Engineer: An exposed phenylalanine lies among methionines and leucines on this bacterial DUF1641 domain-containing protein, with lysines and an arginine around the rim. Our candidate is a 68-residue helical minibinder.

Target: MVEKLKEDLTNNLEKALSTKELKEDEVKKTVAAVVEKFKDEIKPENIEEITDYLLQETKRITTKLGYDAGKVSSVVVEGFKEGLEIAGKGKELVKEFVKVSARSAKKAGLEMMKLPLTFFSSFIEGLKEK

Starting binder: SEEERNDALRELVDNMDDEPSLIYLLAELIEYYADNEPDEEAIEILEELLRKIKRAIEEREEWERRNQ

Here is the predicted structure of the unmutated complex.
């Protein structure tokens, strides 16, 4: 089922990003919806794999479409985190996700110093999760 | 120790005002805390650092508006 989750992430990201302009709220909501749909498949033992895939695909798609990879990646991370929270996942998994997202962003080739401040605020807010 | 690290970080953040240096420090700390569990004080330091970066950006933008 993780493979179906990955497939849905790619398909929905491509659809949401295939517009004339970046619609940040739509991208965020799209990612959150996929996370909610597959909430029972997202676990501590696979969240790094899922997050690595997510950010690699975000980088690939934004590069193909000419969007800023760092900007879109920040929106995607925020959407994934929101989806975990709405799905009622525990604070431990949300915290693990934000940690993994920093590692996954670096692995995808994003320059950490050039990420928008919203990426860093999402990271810090995730560490505070109740 | 974590207490010693937090004391050093707080002093560093308190005495650093340069926007690029603050951003560099935050990026380094994010990478560190992705692999190392921060305690409550470390999280407070991260929050203060982020607030300081936002302030530095606002001050630079205000200066630019006055001196364009």
């Amino acid at each position: 089922m993780v493979e179906k989750l990955k497939e849905d992430l790619t398909n929905n990201l491509e659809k949401a990003l295939s517009t004339k302009e970046l619609k940040e709220d739509e991208v965020k909501k799209t990612v959150a919806a996929v996370v909610e749909k597959f909430k029972d498949e997202i676990k501590p033992e696979n969240i790094e794999e899922i997050t690595d895939y997510l950010l690699q695909e975000t980088k690939r798609i934004t590069t193909k479409l000419g969007y800023d990879a760092g900007k879109v990646s920040s929106v995607v991370v925020e959407g994934f985190k929101e989806g975990l929270e709405i799905a009622g996942k525990g604070k431990e998994l949300v915290k693990e996700f934000v940690k993994v997202s920093a590692r996954s962003a670096k692995k995808a080739g994003l320059e950490m110093m050039k990420l928008p401040l919203t990426f860093f605020s999402s990271f810090i807010e995730g560490l505070k999760e109740k | 120790s974590e207490e010693e690290r937090n004391d050093a970080l707080r002093e560093l953040v308190d005495n650093m005002d340069d926007e690029p240096s603050l951003i560099y420090l935050l990026a380094e700390l994010i990478e560190y805390y992705a692999d190392n569990e921060p305690d409550e004080e470390a999280i407070e330091i991260l929050e203060e650092l982020l607030r300081k970066i936002k302030r530095a950006i606002e001050e630079r933008e205000e200066w630019e508006r006055r001196n364009q």

Analyst: That is the target's Phe120, which faces the binder's second helix. All structures and binding effects here are computed, not measured.

Engineer: The first step combines p.Tyr33Trp and p.Leu46Gln. Better, worse or a tie?

Analyst: Far worse, as predicted. Binder Tyr33 only grazes target Lys99 and Phe123, while Leu46, in the third helix, rests on target Ile124. The variant has no reliable modelled placement. Extra bulk or the loss of a hydrophobic contact could be responsible.

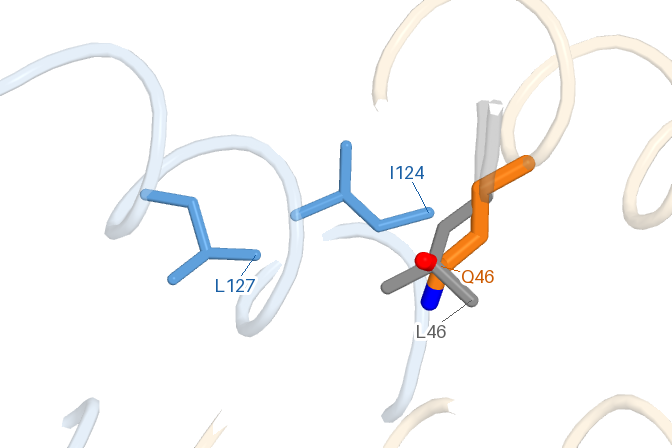
The p.Leu46Gln mutation near Ile124 and Leu127, with the old side chain gray, the new one orange and target residues blue. These views use one predicted model apiece and draw its polar contacts as dashes; the text goes by what most predictions agree on, which may be fewer bonds.

Engineer: Can I order p.Ile30Phe without losing binding?

Analyst: No, predicted binding drops. Binder Ile30, in the second helix, meets target Phe120 and Phe123. The ring also reaches Ala102, Met112 and Phe119, but may be too rigid to settle comfortably among them.

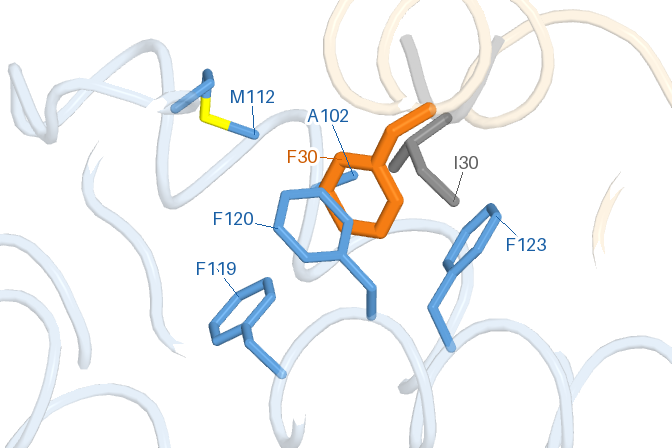
The p.Ile30Phe mutation with target Ala102, Met112, Phe119, Phe120 and Phe123.

Engineer: Any benefit from p.Glu31Phe?

Analyst: None, it's a large predicted liability. Binder Glu31 lies against target Lys106 and Met112, forming a salt bridge with the lysine. Phenylalanine keeps both neighbours but loses the bridge, and binder Ala27 leaves target Met113. The ring may be an awkward shape here.

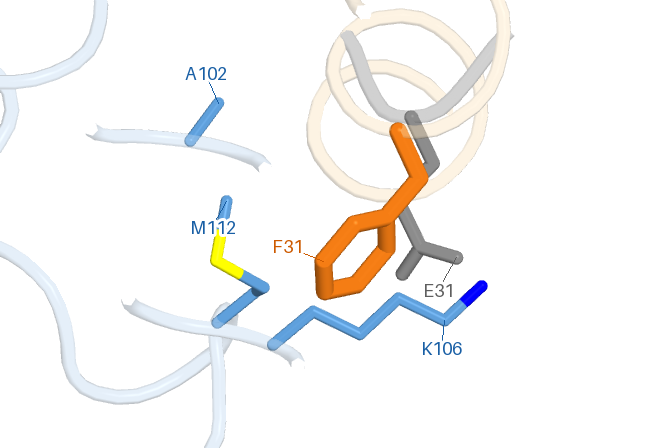
The p.Glu31Phe mutation with target Ala102, Lys106 and Met112.

Engineer: How would you tag p.Glu37His?

Analyst: Worse, by prediction. From the loop after the second helix, binder Glu37 forms salt bridges with target Lys95 and Lys99. Histidine manages only a hydrogen bond to Lys95, probably a poor substitute for negative charge. Ala27 again loses target Met113.

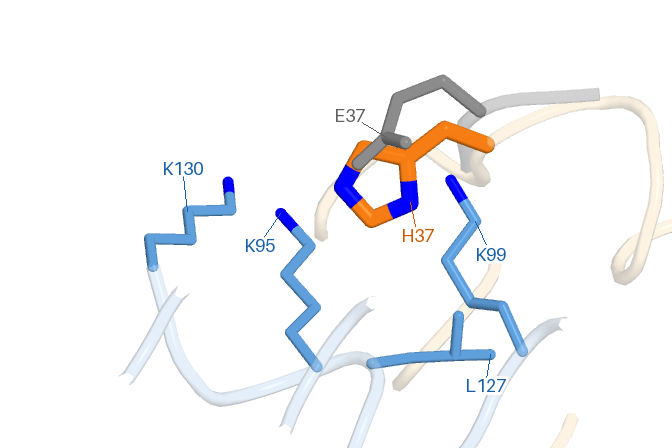
The p.Glu37His mutation with target Lys95, Lys99, Leu127 and Lys130.

Engineer: Could I take p.Tyr33Thr with p.Asp35Gln and keep binding?

Analyst: Yes, predicted binding holds about steady. Binder Thr33 settles against target Phe123, and binder Glu47 picks up Ile124, but Gln35 gives up the aspartate's salt bridge and merely brushes target Arg103. Gains and losses may cancel. The starting binder remains the best design so far.

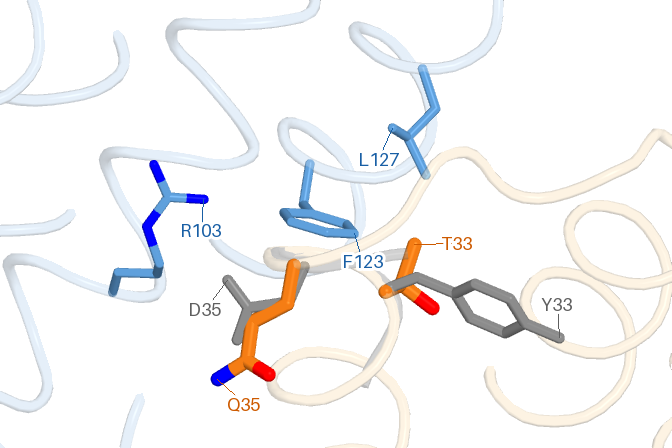
The p.Tyr33Thr and p.Asp35Gln mutations with target Arg103, Phe123 and Leu127.

Engineer: Does p.Ala34Asp bring anything?

Analyst: A large predicted loss. Binder Ala34 nestles against target Lys99, and its backbone hydrogen-bonds to Arg103. With aspartate, the complex becomes uncertain. Despite the positive neighbours, there may be too little room for a carboxylate.

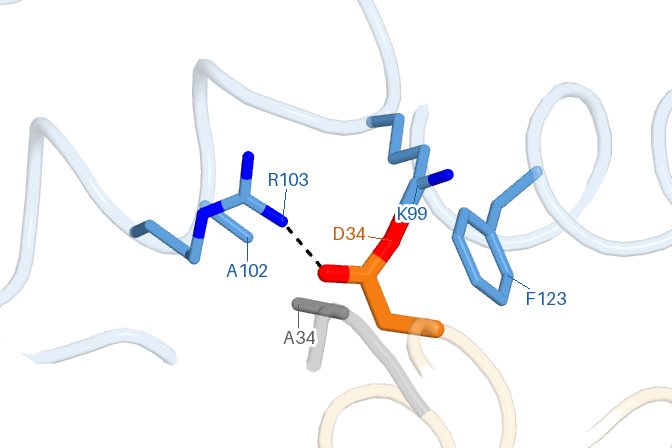
The p.Ala34Asp mutation with target Lys99, Ala102, Arg103 and Phe123.

Engineer: Your verdict on p.Glu37Val?

Analyst: Predicted to be worse. Valine abandons the bridges to target Lys95 and Lys99 and finds no lasting partner. Binder Tyr24 and Ala27 lose Met113, and Ala34 loses its bond to Arg103. As with histidine, removing the charge seems to unsettle the neighbouring helix.

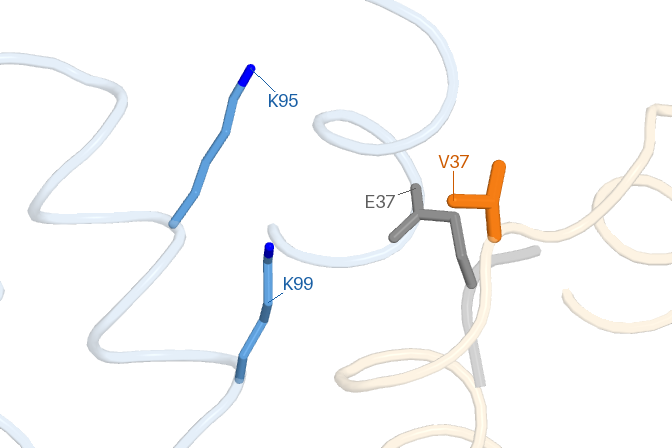
The p.Glu37Val mutation with target Lys95 and Lys99.

Engineer: Is p.Ala27Gln safe to order?

Analyst: No, expected binding falls sharply. Binder Ala27 tucks against target Met112 and Met113, and the glutamine variant cannot be placed with confidence. A long polar side chain probably suits this close, oily contact badly.

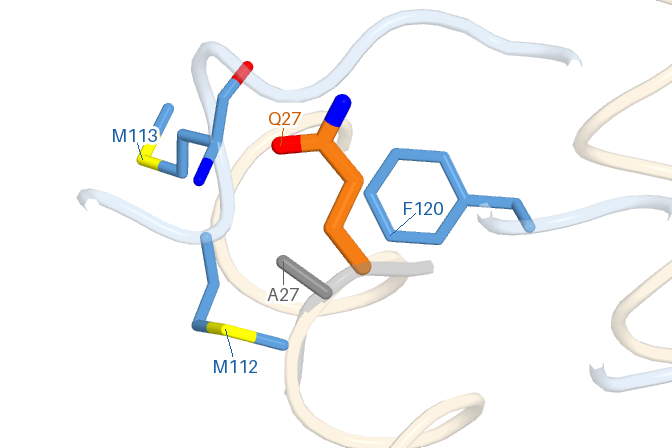
The p.Ala27Gln variant laid onto the earlier design's pose, with target Met112, Met113 and Phe120.

Engineer: Any gain from p.Glu31Ile?

Analyst: No predicted benefit or harm, so it isn't kept. Isoleucine still touches target Lys106 and Met112, and binder Ala27 gains Phe120. Hydrophobic contact apparently offsets the missing salt bridge, so charge alone is unlikely to explain the phenylalanine result.

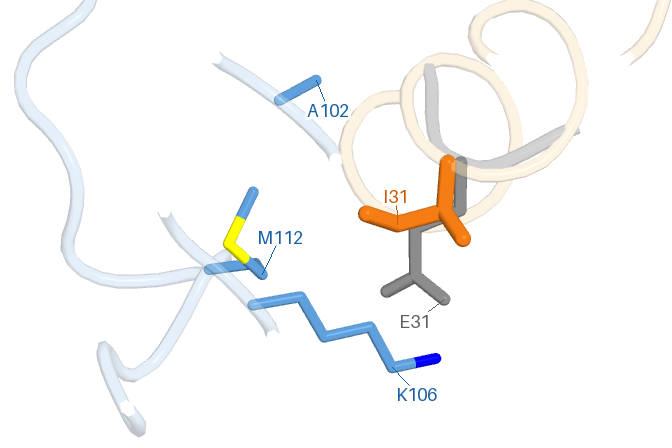
The p.Glu31Ile mutation with target Ala102, Lys106 and Met112.

Engineer: Where does p.Glu47Tyr land?

Analyst: On the worse side of the prediction. Binder Glu47, in the third helix, pairs with target Lys128. Tyrosine lies against that lysine and Ile124, but the added surface evidently doesn't repay the lost salt bridge.

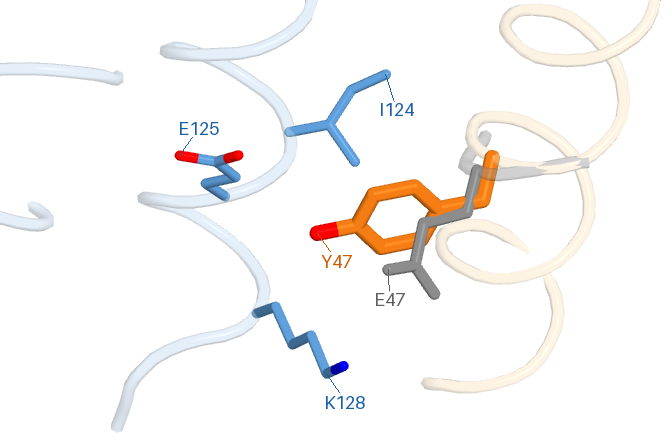
The p.Glu47Tyr mutation with target Ile124, Glu125 and Lys128.

Engineer: Would binding survive p.Leu26Trp with p.Glu37Gly?

Analyst: It is predicted to drop steeply. Binder Leu26 leans on target Phe120, and Glu37 holds Lys95 and Lys99. No dependable arrangement emerges for the variant. Tryptophan may crowd the interface while glycine removes the charge, but their effects can't be separated.

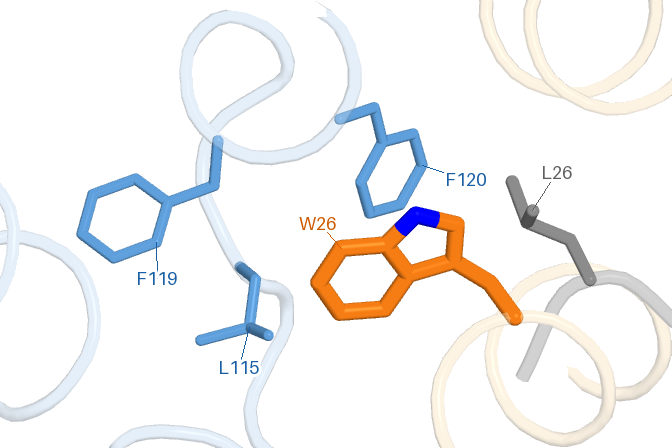
The p.Leu26Trp mutation with target Leu115, Phe119 and Phe120.

Engineer: Any advantage in p.Ile23Arg with p.Tyr24Arg?

Analyst: Yes, a predicted benefit, and this becomes the best design so far. Both binder positions, early in the second helix, touch target Met113 before and after. Arg23 adds hydrogen bonds to the backbone of Met113 and Leu115, though binder Ile43 loses Leu127. Those bonds plausibly help, but this step can't divide the credit between the arginines.

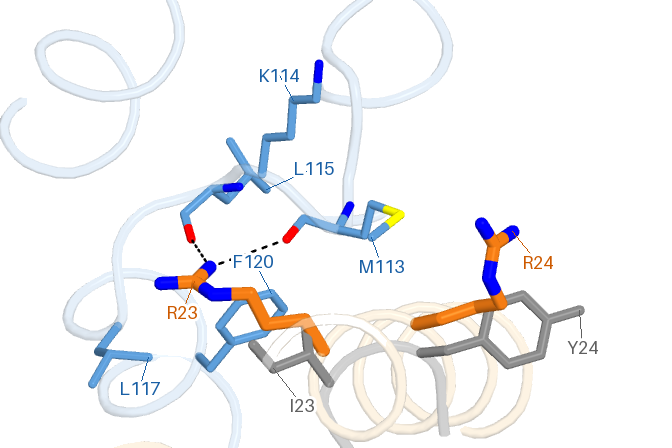
The p.Ile23Arg and p.Tyr24Arg mutations with target Met113, Lys114, Leu115, Leu117 and Phe120.

Engineer: Building on that, how does p.Ala27Ser compare?

Analyst: Predicted binding is worse. Serine keeps alanine's contacts with target Met112 and Met113, and binder Ile43 regains Leu127, so the contacts don't explain it. Like glutamine, it may pay for burying a polar group.

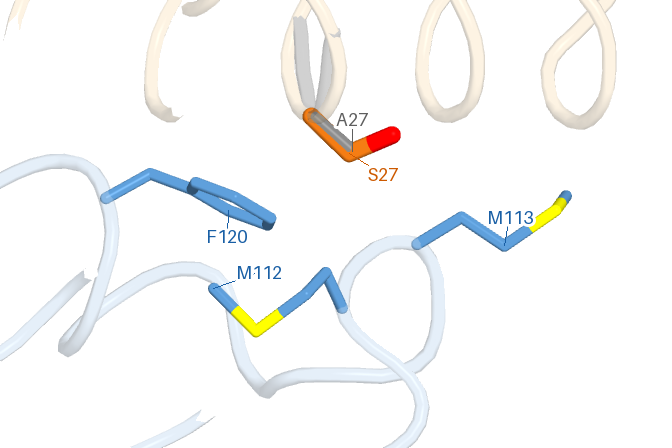
The p.Ala27Ser mutation with target Met112, Met113 and Phe120.

Engineer: Can I order p.Arg23Tyr without worry?

Analyst: No, the predicted loss is large. Tyrosine keeps target Met113 as a neighbour, reaches Leu117 and Phe120, and bonds to the backbone of Leu115 and Leu117 instead of Met113 and Leu115. Binder Ala27 also gains Phe120, and Glu31 gains Met112. These richer contacts leave the drop unexplained.

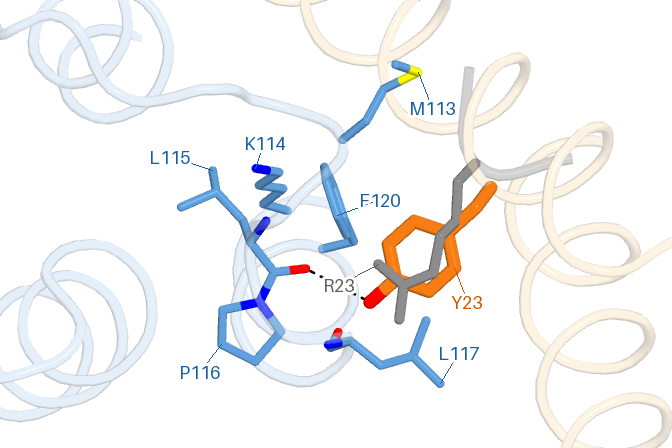
The p.Arg23Tyr mutation with target Met113, Lys114, Leu115, Pro116, Leu117 and Phe120.

Engineer: Anything to gain from p.Ile30Met?

Analyst: Yes, predicted binding improves, and methionine joins the arginines in the best design so far. It retains isoleucine's contacts with target Phe120 and Phe123 and extends to Ala102 and Phe119. Phenylalanine reached those too, which suggests that methionine's flexibility makes the difference.

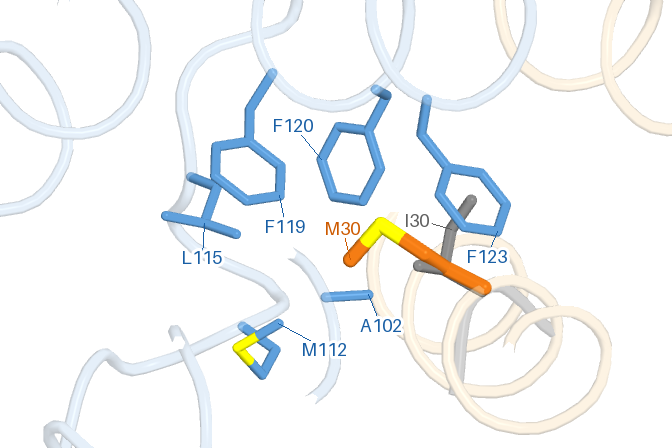
The p.Ile30Met mutation with target Ala102, Met112, Leu115, Phe119, Phe120 and Phe123.

Engineer: Better, worse or a tie for p.Arg23Lys?

Analyst: Worse, in the prediction. Lysine keeps the positive charge but only skims target Met113, and the backbone bonds to Met113 and Leu115 vanish. Arginine's reach and forked hydrogen-bonding tip seem to matter more than charge alone.

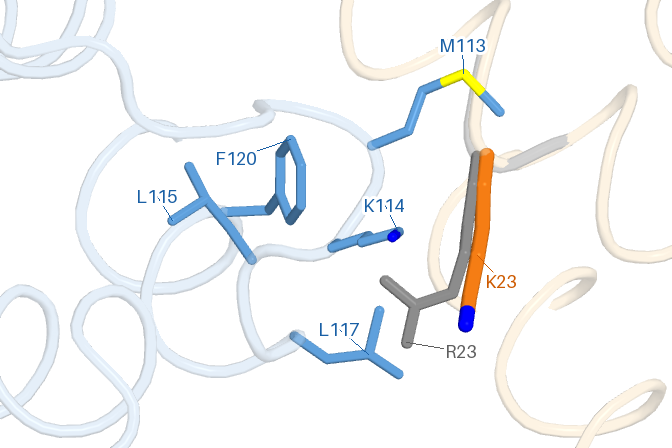
The p.Arg23Lys mutation with target Met113, Lys114, Leu115, Leu117 and Phe120.

Engineer: Can I order p.Glu31Leu and hold on to binding?

Analyst: Yes, it is predicted to improve, so the mutation stays. Leucine gives up the salt bridge but still lies along target Lys106, and adds Ala102 and Met112. Binder Ala27 gains Phe120, while Tyr33 loses Phe123. Leucine probably fits better than phenylalanine or isoleucine, though both were tried in the starting binder.

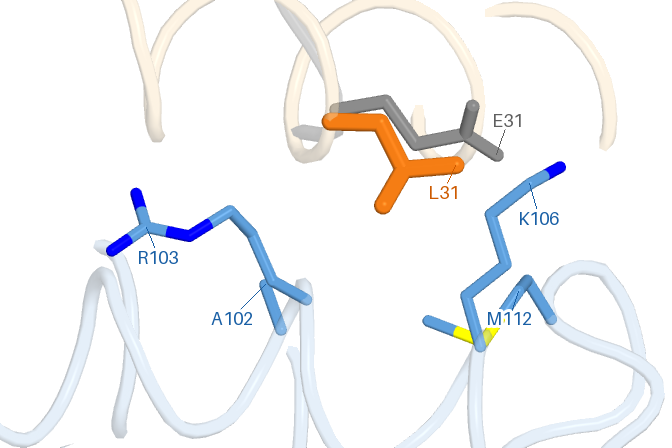
The p.Glu31Leu mutation with target Ala102, Arg103, Lys106 and Met112.

Engineer: Which design comes out best overall?

Analyst: The one carrying p.Ile23Arg, p.Tyr24Arg, p.Ile30Met and p.Glu31Leu. Its predicted binding is far better than the starting binder's, and its interface is modelled with confidence.

Final binder: SEEERNDALRELVDNMDDEPSLRRLLAELMLYYADNEPDEEAIEILEELLRKIKRAIEEREEWERRNQ

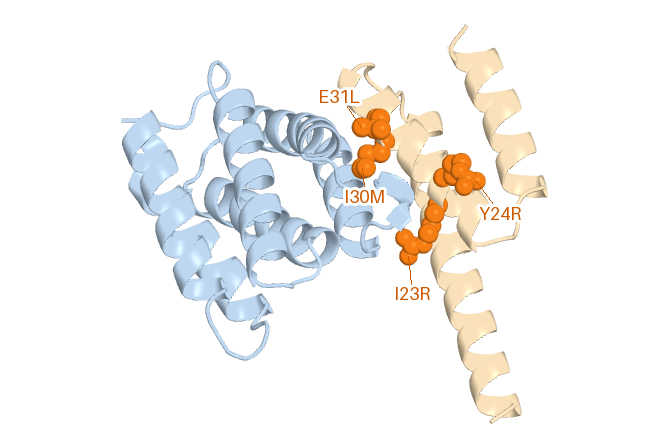
The whole final complex, with the target pale blue, the binder pale orange and side chains that differ from the start as orange spheres.

Engineer: So what does this target want from a binder?

Analyst: The predictions favor a close hydrophobic fit along the binder's second helix: flexible Met30 among target Phe119, Phe120 and Phe123, Leu31 beside Ala102, Lys106 and Met112, and alanines at 27 and 34. Binder Leu26 covers Phe120, while Leu46, Leu50, Ile53 and Ile57 line the target stretch from Leu117 to Ile124, though none was tested alone.

At the edges, they favor binder Arg23 bonding to the target backbone, Glu37 facing Lys95 and Lys99, and Glu47 facing Lys128. They weigh against aromatic rings at binder positions 23, 30, 31 and 47, lysine at 23, polar replacements for the alanines, and removing the charge at 37. Extra contacts alone are a poor guide to predicted binding here.